Side-chain swaps in an antibody Fv against an SCP2 domain-containing protein

The target was an SCP2 domain-containing protein from Acidimicrobiaceae.

Target sequence: MGKWLSQEWIDDTKALGGDMPVRPGLGAKINYLVTDGPEGDAQYFWVVEDGRLSDAGLGELEGAELQMTMTYEDARSIQTGSLDANTAFMQGKLKVTGSDMSKLLQLLPITSSPEYRTLETKLAELTEF

Starting Fv, numbered sequentially along each chain: VH: EVQLVQSGAEVKKPGASVKVSCKASGYTSKVYFIYWVRQAPGQGLEWIGEIVSYNGETNFNEKFKSRATLTVDTSTSTAYLELSSLRSEDTAVYYCARLRGKFYWGQGTLVTVSS VL: DIQMTQSPSSLSASVGDRVTITCKASQNIYRFLAWFQQKPGKAPKGLIYSADKLESGVPSRFSGSGSGTDFTLTISSLQPEDFATYYCQQLLLPPYTFGQGTKVEIK

Structure prediction before any mutation:
């Protein structure tokens, strides 16, 4: 069981995300900021290439195209499955900014897929919240 | 309940700047998101831009990007829209809005630009 | 930019009528669409988010449907307080554009 927002959680994310279907040309470099957590703010990043997670880590990635910002409680609700990510976006709970907002169009087919929902479920089962 | 209260009406000459304030009250999280929208007389709604208060990141309608500045003063819970180099076509009611679960709107600020 | 086209631009209806307003996006916006009501001299008021989800406090006679490019706002039985202008807005990509509005008037 990996503590959420820890290196172990990142490692689990990379393992599961690396097994996603190949989707040529779909990807983005994404920074995540989770605010107001019990240990302060947390940052992590994803690199998505051809529909799969090619890298992830704690901290901020230089050159990321998108920035996702959430409170700890909202992010936890998404990670546990009690709040749908698209709903969170529409409610202003998941805020997306960045230098290339068009990259969101490349992520939506991935995040709307059944394989992504399976990933979320599996990752939540491995995670200590 | 979140309430958004905007500054009063402004009359400006072409070439001037205007700064509209939008003060939030009520329960809020540290991360919040402020929209700015305008409506010229008899016209529809036009999205200007948005700001995330935590880190000051913005998205803009490119039409306004060179003339508009969005800021937030977290100590007073007040967002600001500053629009420079005003023209007569900038005459409009300017609204702030907050999206947190649902939309909350300010009452609007009429800015009139005339020589 | 994503263009949002509403139909009709205006309509006349009587209390009790079923009213349908459509909104068409120039590209796939999935379900990232909101509907607003605006009365003269007032700020807009949110009605629907995520294409079909009712905001809290909005009467159940309002409903939304659609995904992709074609969206519909329905008022099942029009009430006197529903005479207003209605706008859709896409919330997928900046600039977050509005439709041009649909004015609903008393017949």
């Amino acid at each position: 069981m990996g503590k959420w927002l820890s290196q172990e959680w990142i490692d689990d994310t990379k393992a599961l995300g690396g097994d996603m279907p190949v989707r040529p040309g779909l990807g983005a470099k994404i920074n995540y900021l989770v605010t107001d957590g019990p240990e302060g703010d947390a940052q992590y990043f994803w690199v998505v290439e051809d529909g799969r997670l090619s890298d992830a880590g704690l901290g901020e990635l230089e050159g990321a195209e998108l920035q996702m910002t959430m409170t700890y409680e909202d992010a936890r609700s998404i990670q546990t499955g009690s709040l749908d990510a698209n709903t969170a976006f529409m409610q202003g709970k998941l805020k997306v900014t960045g230098s290339d907002m068009s990259k969101l169009l490349q992520l939506l087919p991935i995040t709307s897929s059944p394989e992504y929902r399976t990933l979320e479920t599996k990752l939540a089962e491995l995670t200590e919240f | 309940e979140v309430q958004l209260v905007q500054s009063g009406a402004e009359v400006k000459k072409p070439g001037a700047s205007v700064k509209v304030s939008c003060k939030a009250s009520g329960y809020t999280s540290k991360v919040y998101f402020i929209y700015w929208v305008r409506q010229a007389p008899g016209q529809g709604l036009e999205w200007i831009g948005e700001i995330v208060s935590y880190n000051g990141e913005t998205n803009f309608n490119e039409k306004f990007k060179s003339r508009a500045t969005l800021t937030v003063d977290t100590s007073t819970s007040t967002a600001y829209l500053e629009l420079s180099s005003l023209r007569s076509e900038d005459t409009a009611v300017y609204y702030c809005a907050r999206l947190r679960g649902k939309f909350y709107w300010g009452q609007g600020t009429l800015v009139t630009v005339s020589s | 930019d994503i263009q949002m086209t509403q139909s009709p631009s205006s309509l006349s209806a009587s209390v009790g009528d079923r009213v349908t307003i459509t909104c068409k996006a120039s590209q796939n916006i999935y379900r990232f669409l909101a509907w607003f009501q605006q009365k003269p001299g007032k700020a807009p008021k949110g009605l629907i988010y995520s294409a079909d989800k009712l905001e809290s406090g909005v009467p159940s006679r309002f409903s939304g449907s659609g995904s992709g490019t074609d969206f519909t706002l329905t008022i099942s039985s029009l009430q006197p307080e529903d005479f207003a202008t209605y706008y859709c807005q896409q919330l997928l990509l900046p600039p977050y554009t509005f439709g041009q509005g649909t004015k609903v008037e008393i017949k």

The structures and binding outcomes described here were all computed, and none was measured.

Variant 1. The predicted grip of the light Phe32Leu + light Tyr49Phe variant on the target loosened. In CDR-L1, Phe32 had lain against target Asn86, Phe89, Met90 and Leu108, whereas the smaller leucine reached only Phe89 and Met90. Framework residue 49, stripped of its hydroxyl, lost a hydrogen bond to target Gln91 and its contact with Met90. Heavy Lys30 also lost its salt bridge to target Asp36. Either swap could have been responsible, and the starting design remained the running best.

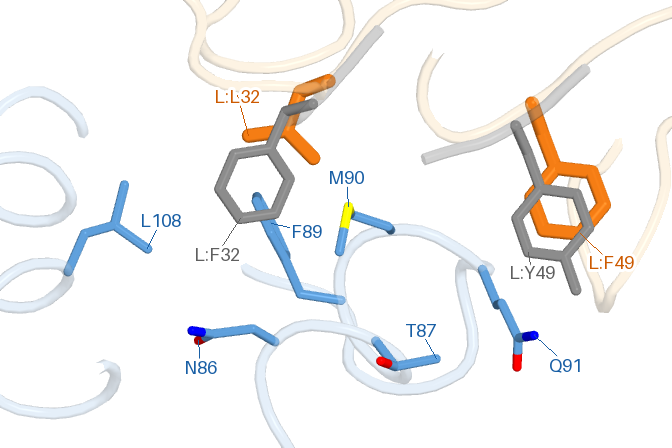
Light Phe32Leu + light Tyr49Phe near target Asn86, Phe89, Met90, Gln91 and Leu108, with old side chains gray, new ones orange and target residues blue. The close-ups each come from a single predicted structure, whose polar contacts are dashed; the text follows the consensus of the predictions, so the two can differ.

Variant 2. Heavy Lys30Arg + light Leu93Asn, when placed in the running best, appeared strongly unfavorable to predicted binding. In CDR-H1, arginine kept the salt bridge to target Asp36 and added one to Asp41. In CDR-L3, Leu93 had nestled against target Met101 and Leu105, which asparagine only grazed. Putting a polar amide on this hydrophobic patch was the likelier cause, although the swaps were not tested separately.

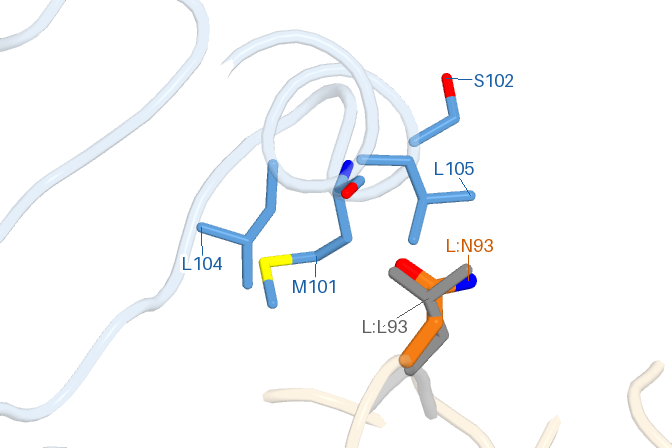
Light Leu93Asn near target Met101, Ser102, Leu104 and Leu105.

Variant 3. Heavy Phe33Glu yielded a binder expected to grip the target about as firmly as the running best. Like the phenylalanine, this CDR-H1 glutamate rested against target Lys95, and it also formed a salt bridge there. However, heavy Glu50 lost its own bridge to that lysine, and heavy Val52 lost contact with it. One ion pair seemed merely to have replaced another, and Phe33 stayed.

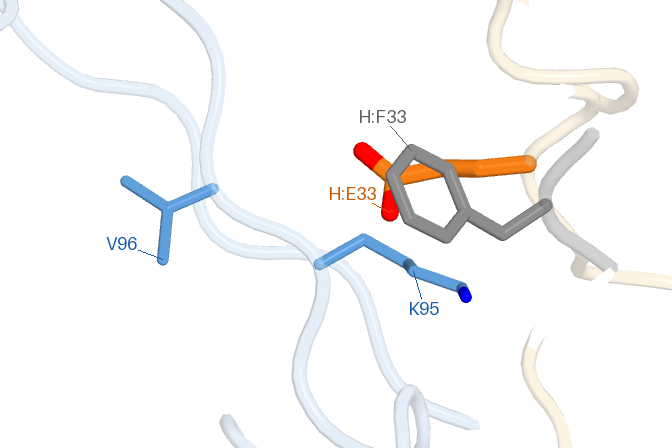
Heavy Phe33Glu beside target Lys95 and Val96.

Variant 4. By the model's reckoning, the heavy Arg100Lys + light Tyr49Glu variant was a far weaker binder than the running best. Arg100, in CDR-H3, had formed a salt bridge with target Asp74 and leaned on Lys93, while Tyr49 had covered target Met90 and Gln91. Lysine lacks arginine's broad guanidinium group, and glutamate offers methionine no aromatic face. The variant could not be placed reliably on the target, so its contacts could not explain the decline.

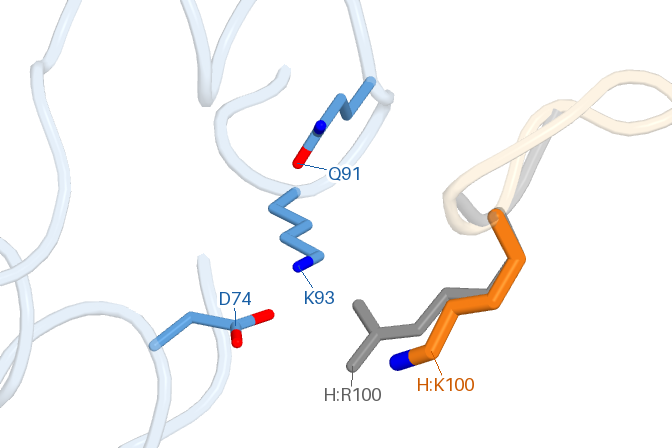
Heavy Arg100Lys with target Asp74, Gln91 and Lys93.

Variant 5. Predicted binding under heavy Glu50Ala + light Tyr49His was severely impaired. Alanine removed the CDR-H2 salt bridge to target Lys95 and made no stable contact. Histidine still touched target Gln91 but lost the hydrogen bond and the Met90 contact. Heavy Lys30 and Val52 also disengaged from target Asp36 and Lys95, respectively. Every replacement of Tyr49 had accompanied a decline, suggesting that both ring and hydroxyl mattered, though a second swap was always present.

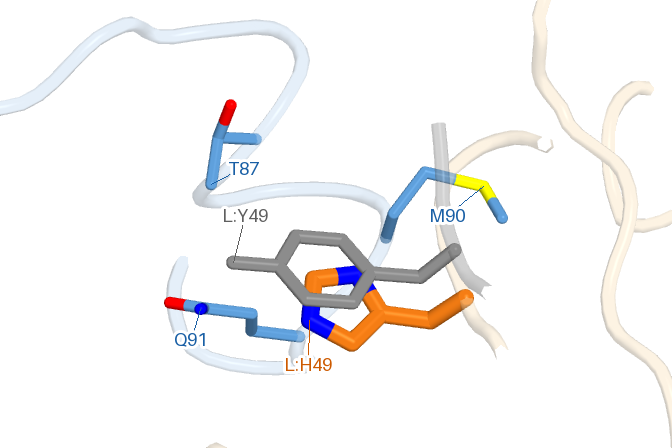
Light Tyr49His near target Thr87, Met90 and Gln91.

Variant 6. Light Pro94Ser was a predicted regression from the running best. The CDR-L3 proline had sat against target Met101, whereas serine found no lasting partner. A new salt bridge from heavy Lys30 to target Asp41 did not compensate. Proline probably supplied a nonpolar surface for the methionine and may also have held the loop in shape.

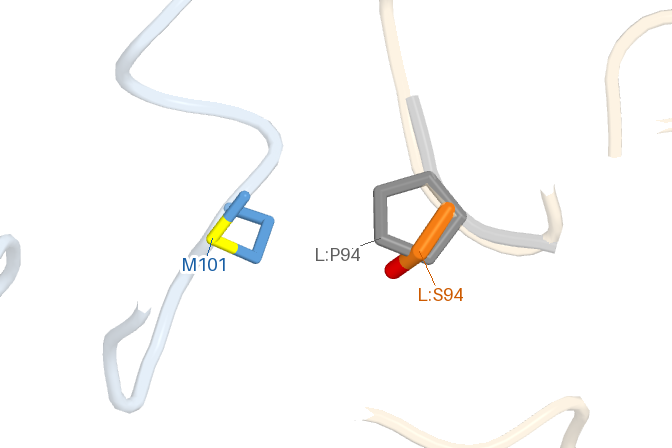
Light Pro94Ser beside target Met101.

Variant 7. The modelled grip of the heavy Gly101Arg + light Leu33Glu variant loosened. CDR-H3 residue 101 kept its backbone hydrogen bond to the backbone of target Gln91. Its new positive charge, however, lay against target Lys93, with which heavy Arg100 lost contact. Light residue 33, in CDR-L1, only brushed target Met90 before and after. Repulsion was a plausible cause, but a glutamate at this usually buried light-chain position could also have disturbed the fold.

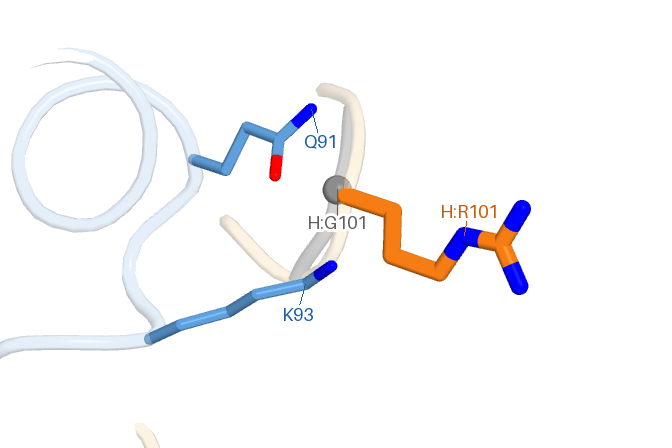
Heavy Gly101Arg with target Gln91 and Lys93.

Variant 8. Heavy Gly101Asp + light Leu91Phe appeared favorable to predicted binding. Aspartate retained the backbone hydrogen bond to target Gln91 and added a salt bridge to Lys93. In CDR-L3, phenylalanine contacted target Met90 as leucine had, now with an aromatic face well suited to methionine. The contrast with variant 7 suggested that a negative charge fitted beside Lys93, although neither swap was isolated. Both entered the running best.

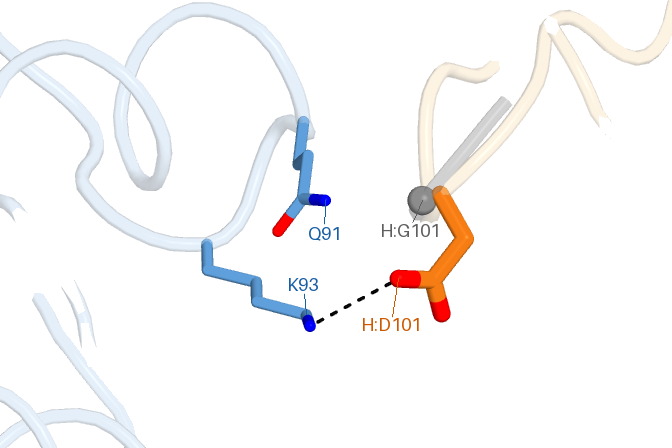
Heavy Gly101Asp with target Gln91 and Lys93.

Variant 9. Light Tyr30Val + light Pro94Met yielded a binder predicted to grip less firmly than the running best. In CDR-L1, the short valine gave up the tyrosine's contact with target Leu108. Methionine still met target Met101, but neighboring light Leu93 no longer did. Elsewhere, light Lys53 gained contact with target Thr87, and heavy Tyr54 lost its packing against target Asp41. Together with variant 6, this hinted that proline contributed shape as well as surface, though losing Tyr30 might alone have sufficed.

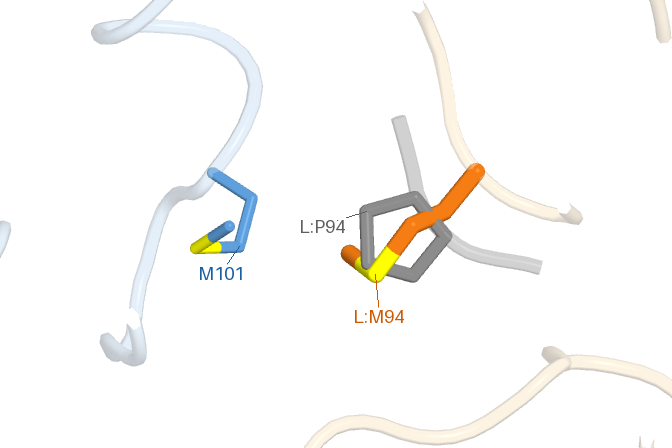
Light Pro94Met beside target Met101.

Variant 10. In the model, heavy Asn59Trp + light Ala34Ile bound about as well as the running best. Asn59, in CDR-H2, had hydrogen-bonded to the backbone of target Val96 and touched Thr97 and Met101. Tryptophan bonded to the Gly98 backbone instead, keeping Thr97 but leaving Met101. In CDR-L1, isoleucine pressed on target Met90, which alanine had hardly reached, and light Phe91 gained target Phe89. Meanwhile, heavy Glu57 withdrew from target Gln67 and Thr97, and heavy Tyr54 packed less against target Asp41. Gains and losses apparently cancelled, and neither swap was kept.

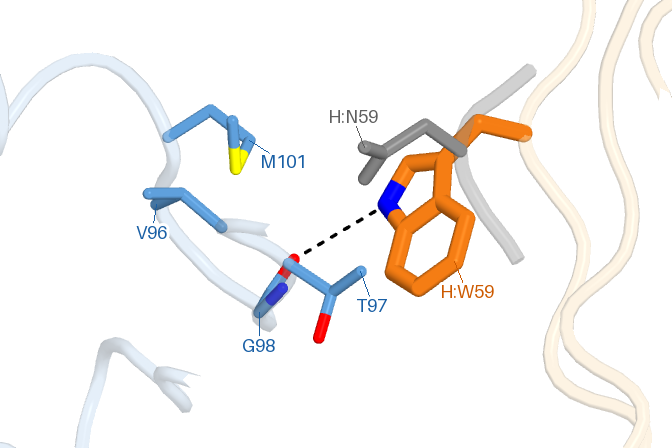
Heavy Asn59Trp near target Val96, Thr97, Gly98 and Met101.

Variant 11. Computed binding under heavy Asn59Gln + heavy Leu99Tyr was impaired. Glutamine reproduced the asparagine's contacts. In CDR-H3, tyrosine kept the leucine's contacts with target Gln91 and Gly92 and extended to Met90. Only the contact of heavy Glu57 with target Gln67 disappeared, as it had without penalty in variant 10, so the contacts did not explain the decline.

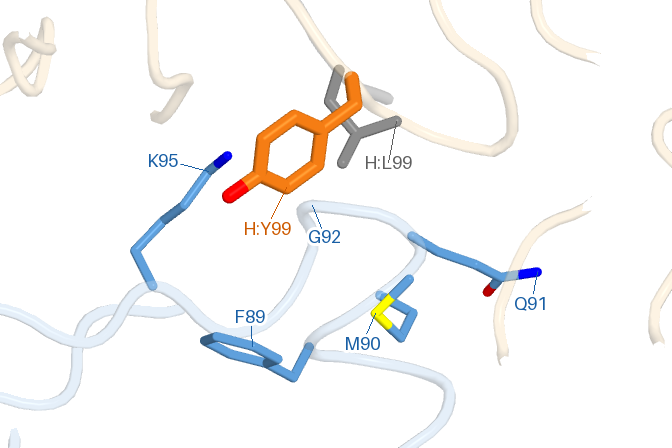
Heavy Leu99Tyr near target Phe89, Met90, Gln91, Gly92 and Lys95.

Variant 12. Light Arg31Asp was a predicted improvement on the running best and was carried forward. Neither side chain at this CDR-L1 position engaged the target consistently. Elsewhere, heavy Val31 gained contact with target Lys95, heavy Arg100 approached that like-charged lysine, and heavy Tyr54 lost its packing against target Asp41. These shifts offered no clear explanation, leaving longer-range electrostatics or loop conformation as possibilities.

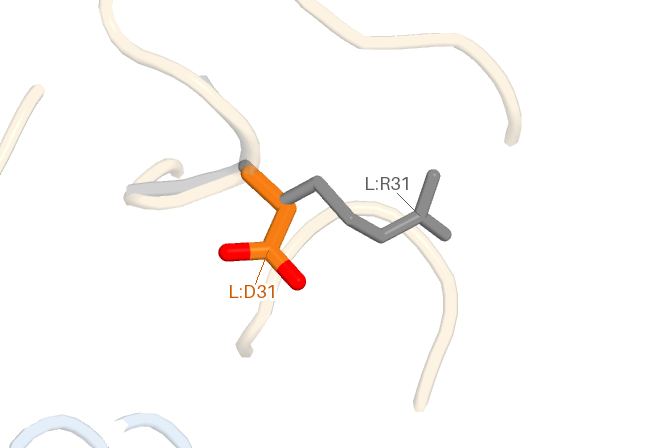
Light Arg31Asp, with no target residue close enough to be drawn.

Variant 13. The predicted grip of the heavy Val31Ser variant neither tightened nor loosened appreciably. This CDR-H1 residue kept its contact with target Thr35 but lost Lys95. Heavy Tyr54 regained its packing against target Asp41, heavy Lys30 lost its bridge to target Asp36, and heavy Arg100 traded proximity to one target lysine, Lys95, for another, Lys93. The site seemed to tolerate either small side chain, and valine stayed.

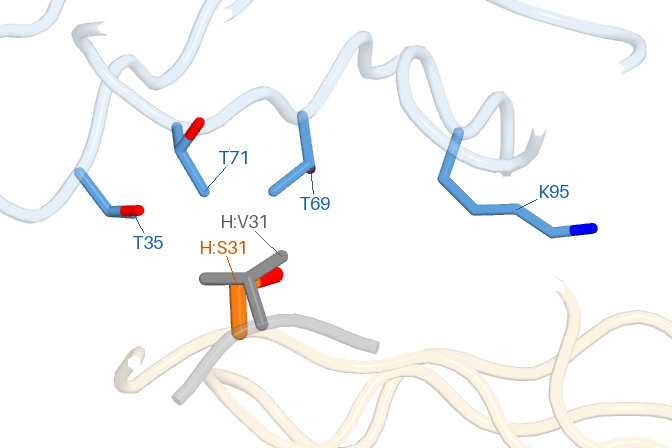
Heavy Val31Ser near target Thr35, Thr69, Thr71 and Lys95.

Variant 14. Heavy Phe103Trp + light Ser50Gln appeared favorable to predicted binding, and both swaps were kept. In CDR-L2, serine had only skimmed target Thr87 and Met90, whereas the longer glutamine lay against both and hydrogen-bonded to Thr87. CDR-H3 residue 103 had no persistent target contact in either form, and heavy Val31 lost contact with target Lys95. Glutamine offered the more direct explanation, but an indirect contribution from tryptophan could not be excluded.

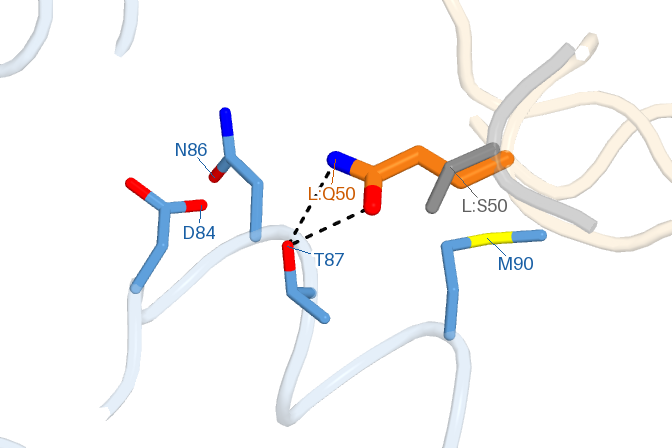
Light Ser50Gln near target Asp84, Asn86, Thr87 and Met90.

Variant 14 was the overall best, with a confidently modelled interface and far better predicted binding than the starting design. It carried heavy Gly101Asp + Phe103Trp and light Arg31Asp + Ser50Gln + Leu91Phe.

Final sequence: VH: EVQLVQSGAEVKKPGASVKVSCKASGYTSKVYFIYWVRQAPGQGLEWIGEIVSYNGETNFNEKFKSRATLTVDTSTSTAYLELSSLRSEDTAVYYCARLRDKWYWGQGTLVTVSS VL: DIQMTQSPSSLSASVGDRVTITCKASQNIYDFLAWFQQKPGKAPKGLIYQADKLESGVPSRFSGSGSGTDFTLTISSLQPEDFATYYCQQFLLPPYTFGQGTKVEIK

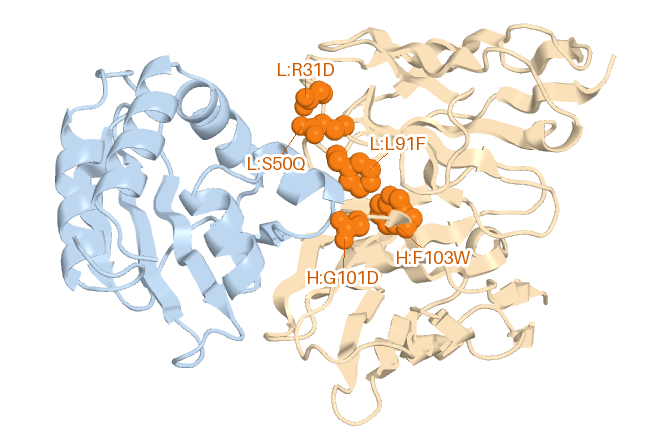
The whole final complex, with the target pale blue, the binder pale orange and side chains that differ from the start shown as orange spheres.

The predictions favored aromatic and nonpolar light-chain residues over the target's helical surface: Phe32, Tyr49 and Phe91 around target Met90, Tyr30 at target Leu108, and Leu92, Leu93 and Pro94 across target Met101 and Leu105. Light Tyr49 and Gln50 added hydrogen bonds to target Gln91 and Thr87, respectively. On the heavy chain, the favored design matched charges, pairing Arg100 with target Asp74 and Asp101 with target Lys93. Heavy Phe33 and Val52 flanked target Lys95, while heavy Tyr54 and Asn59 hydrogen-bonded to target Asp41 and the Val96 backbone. Away from direct contact, aspartate was preferred to arginine at light 31.

The predictions argued against smaller or more polar residues on the hydrophobic patch, replacement of light Tyr49 or Pro94, and added positive charge beside target Lys93. Of these cautions, only the one on Pro94 rested on a single swap, and the others were inferred from pairs.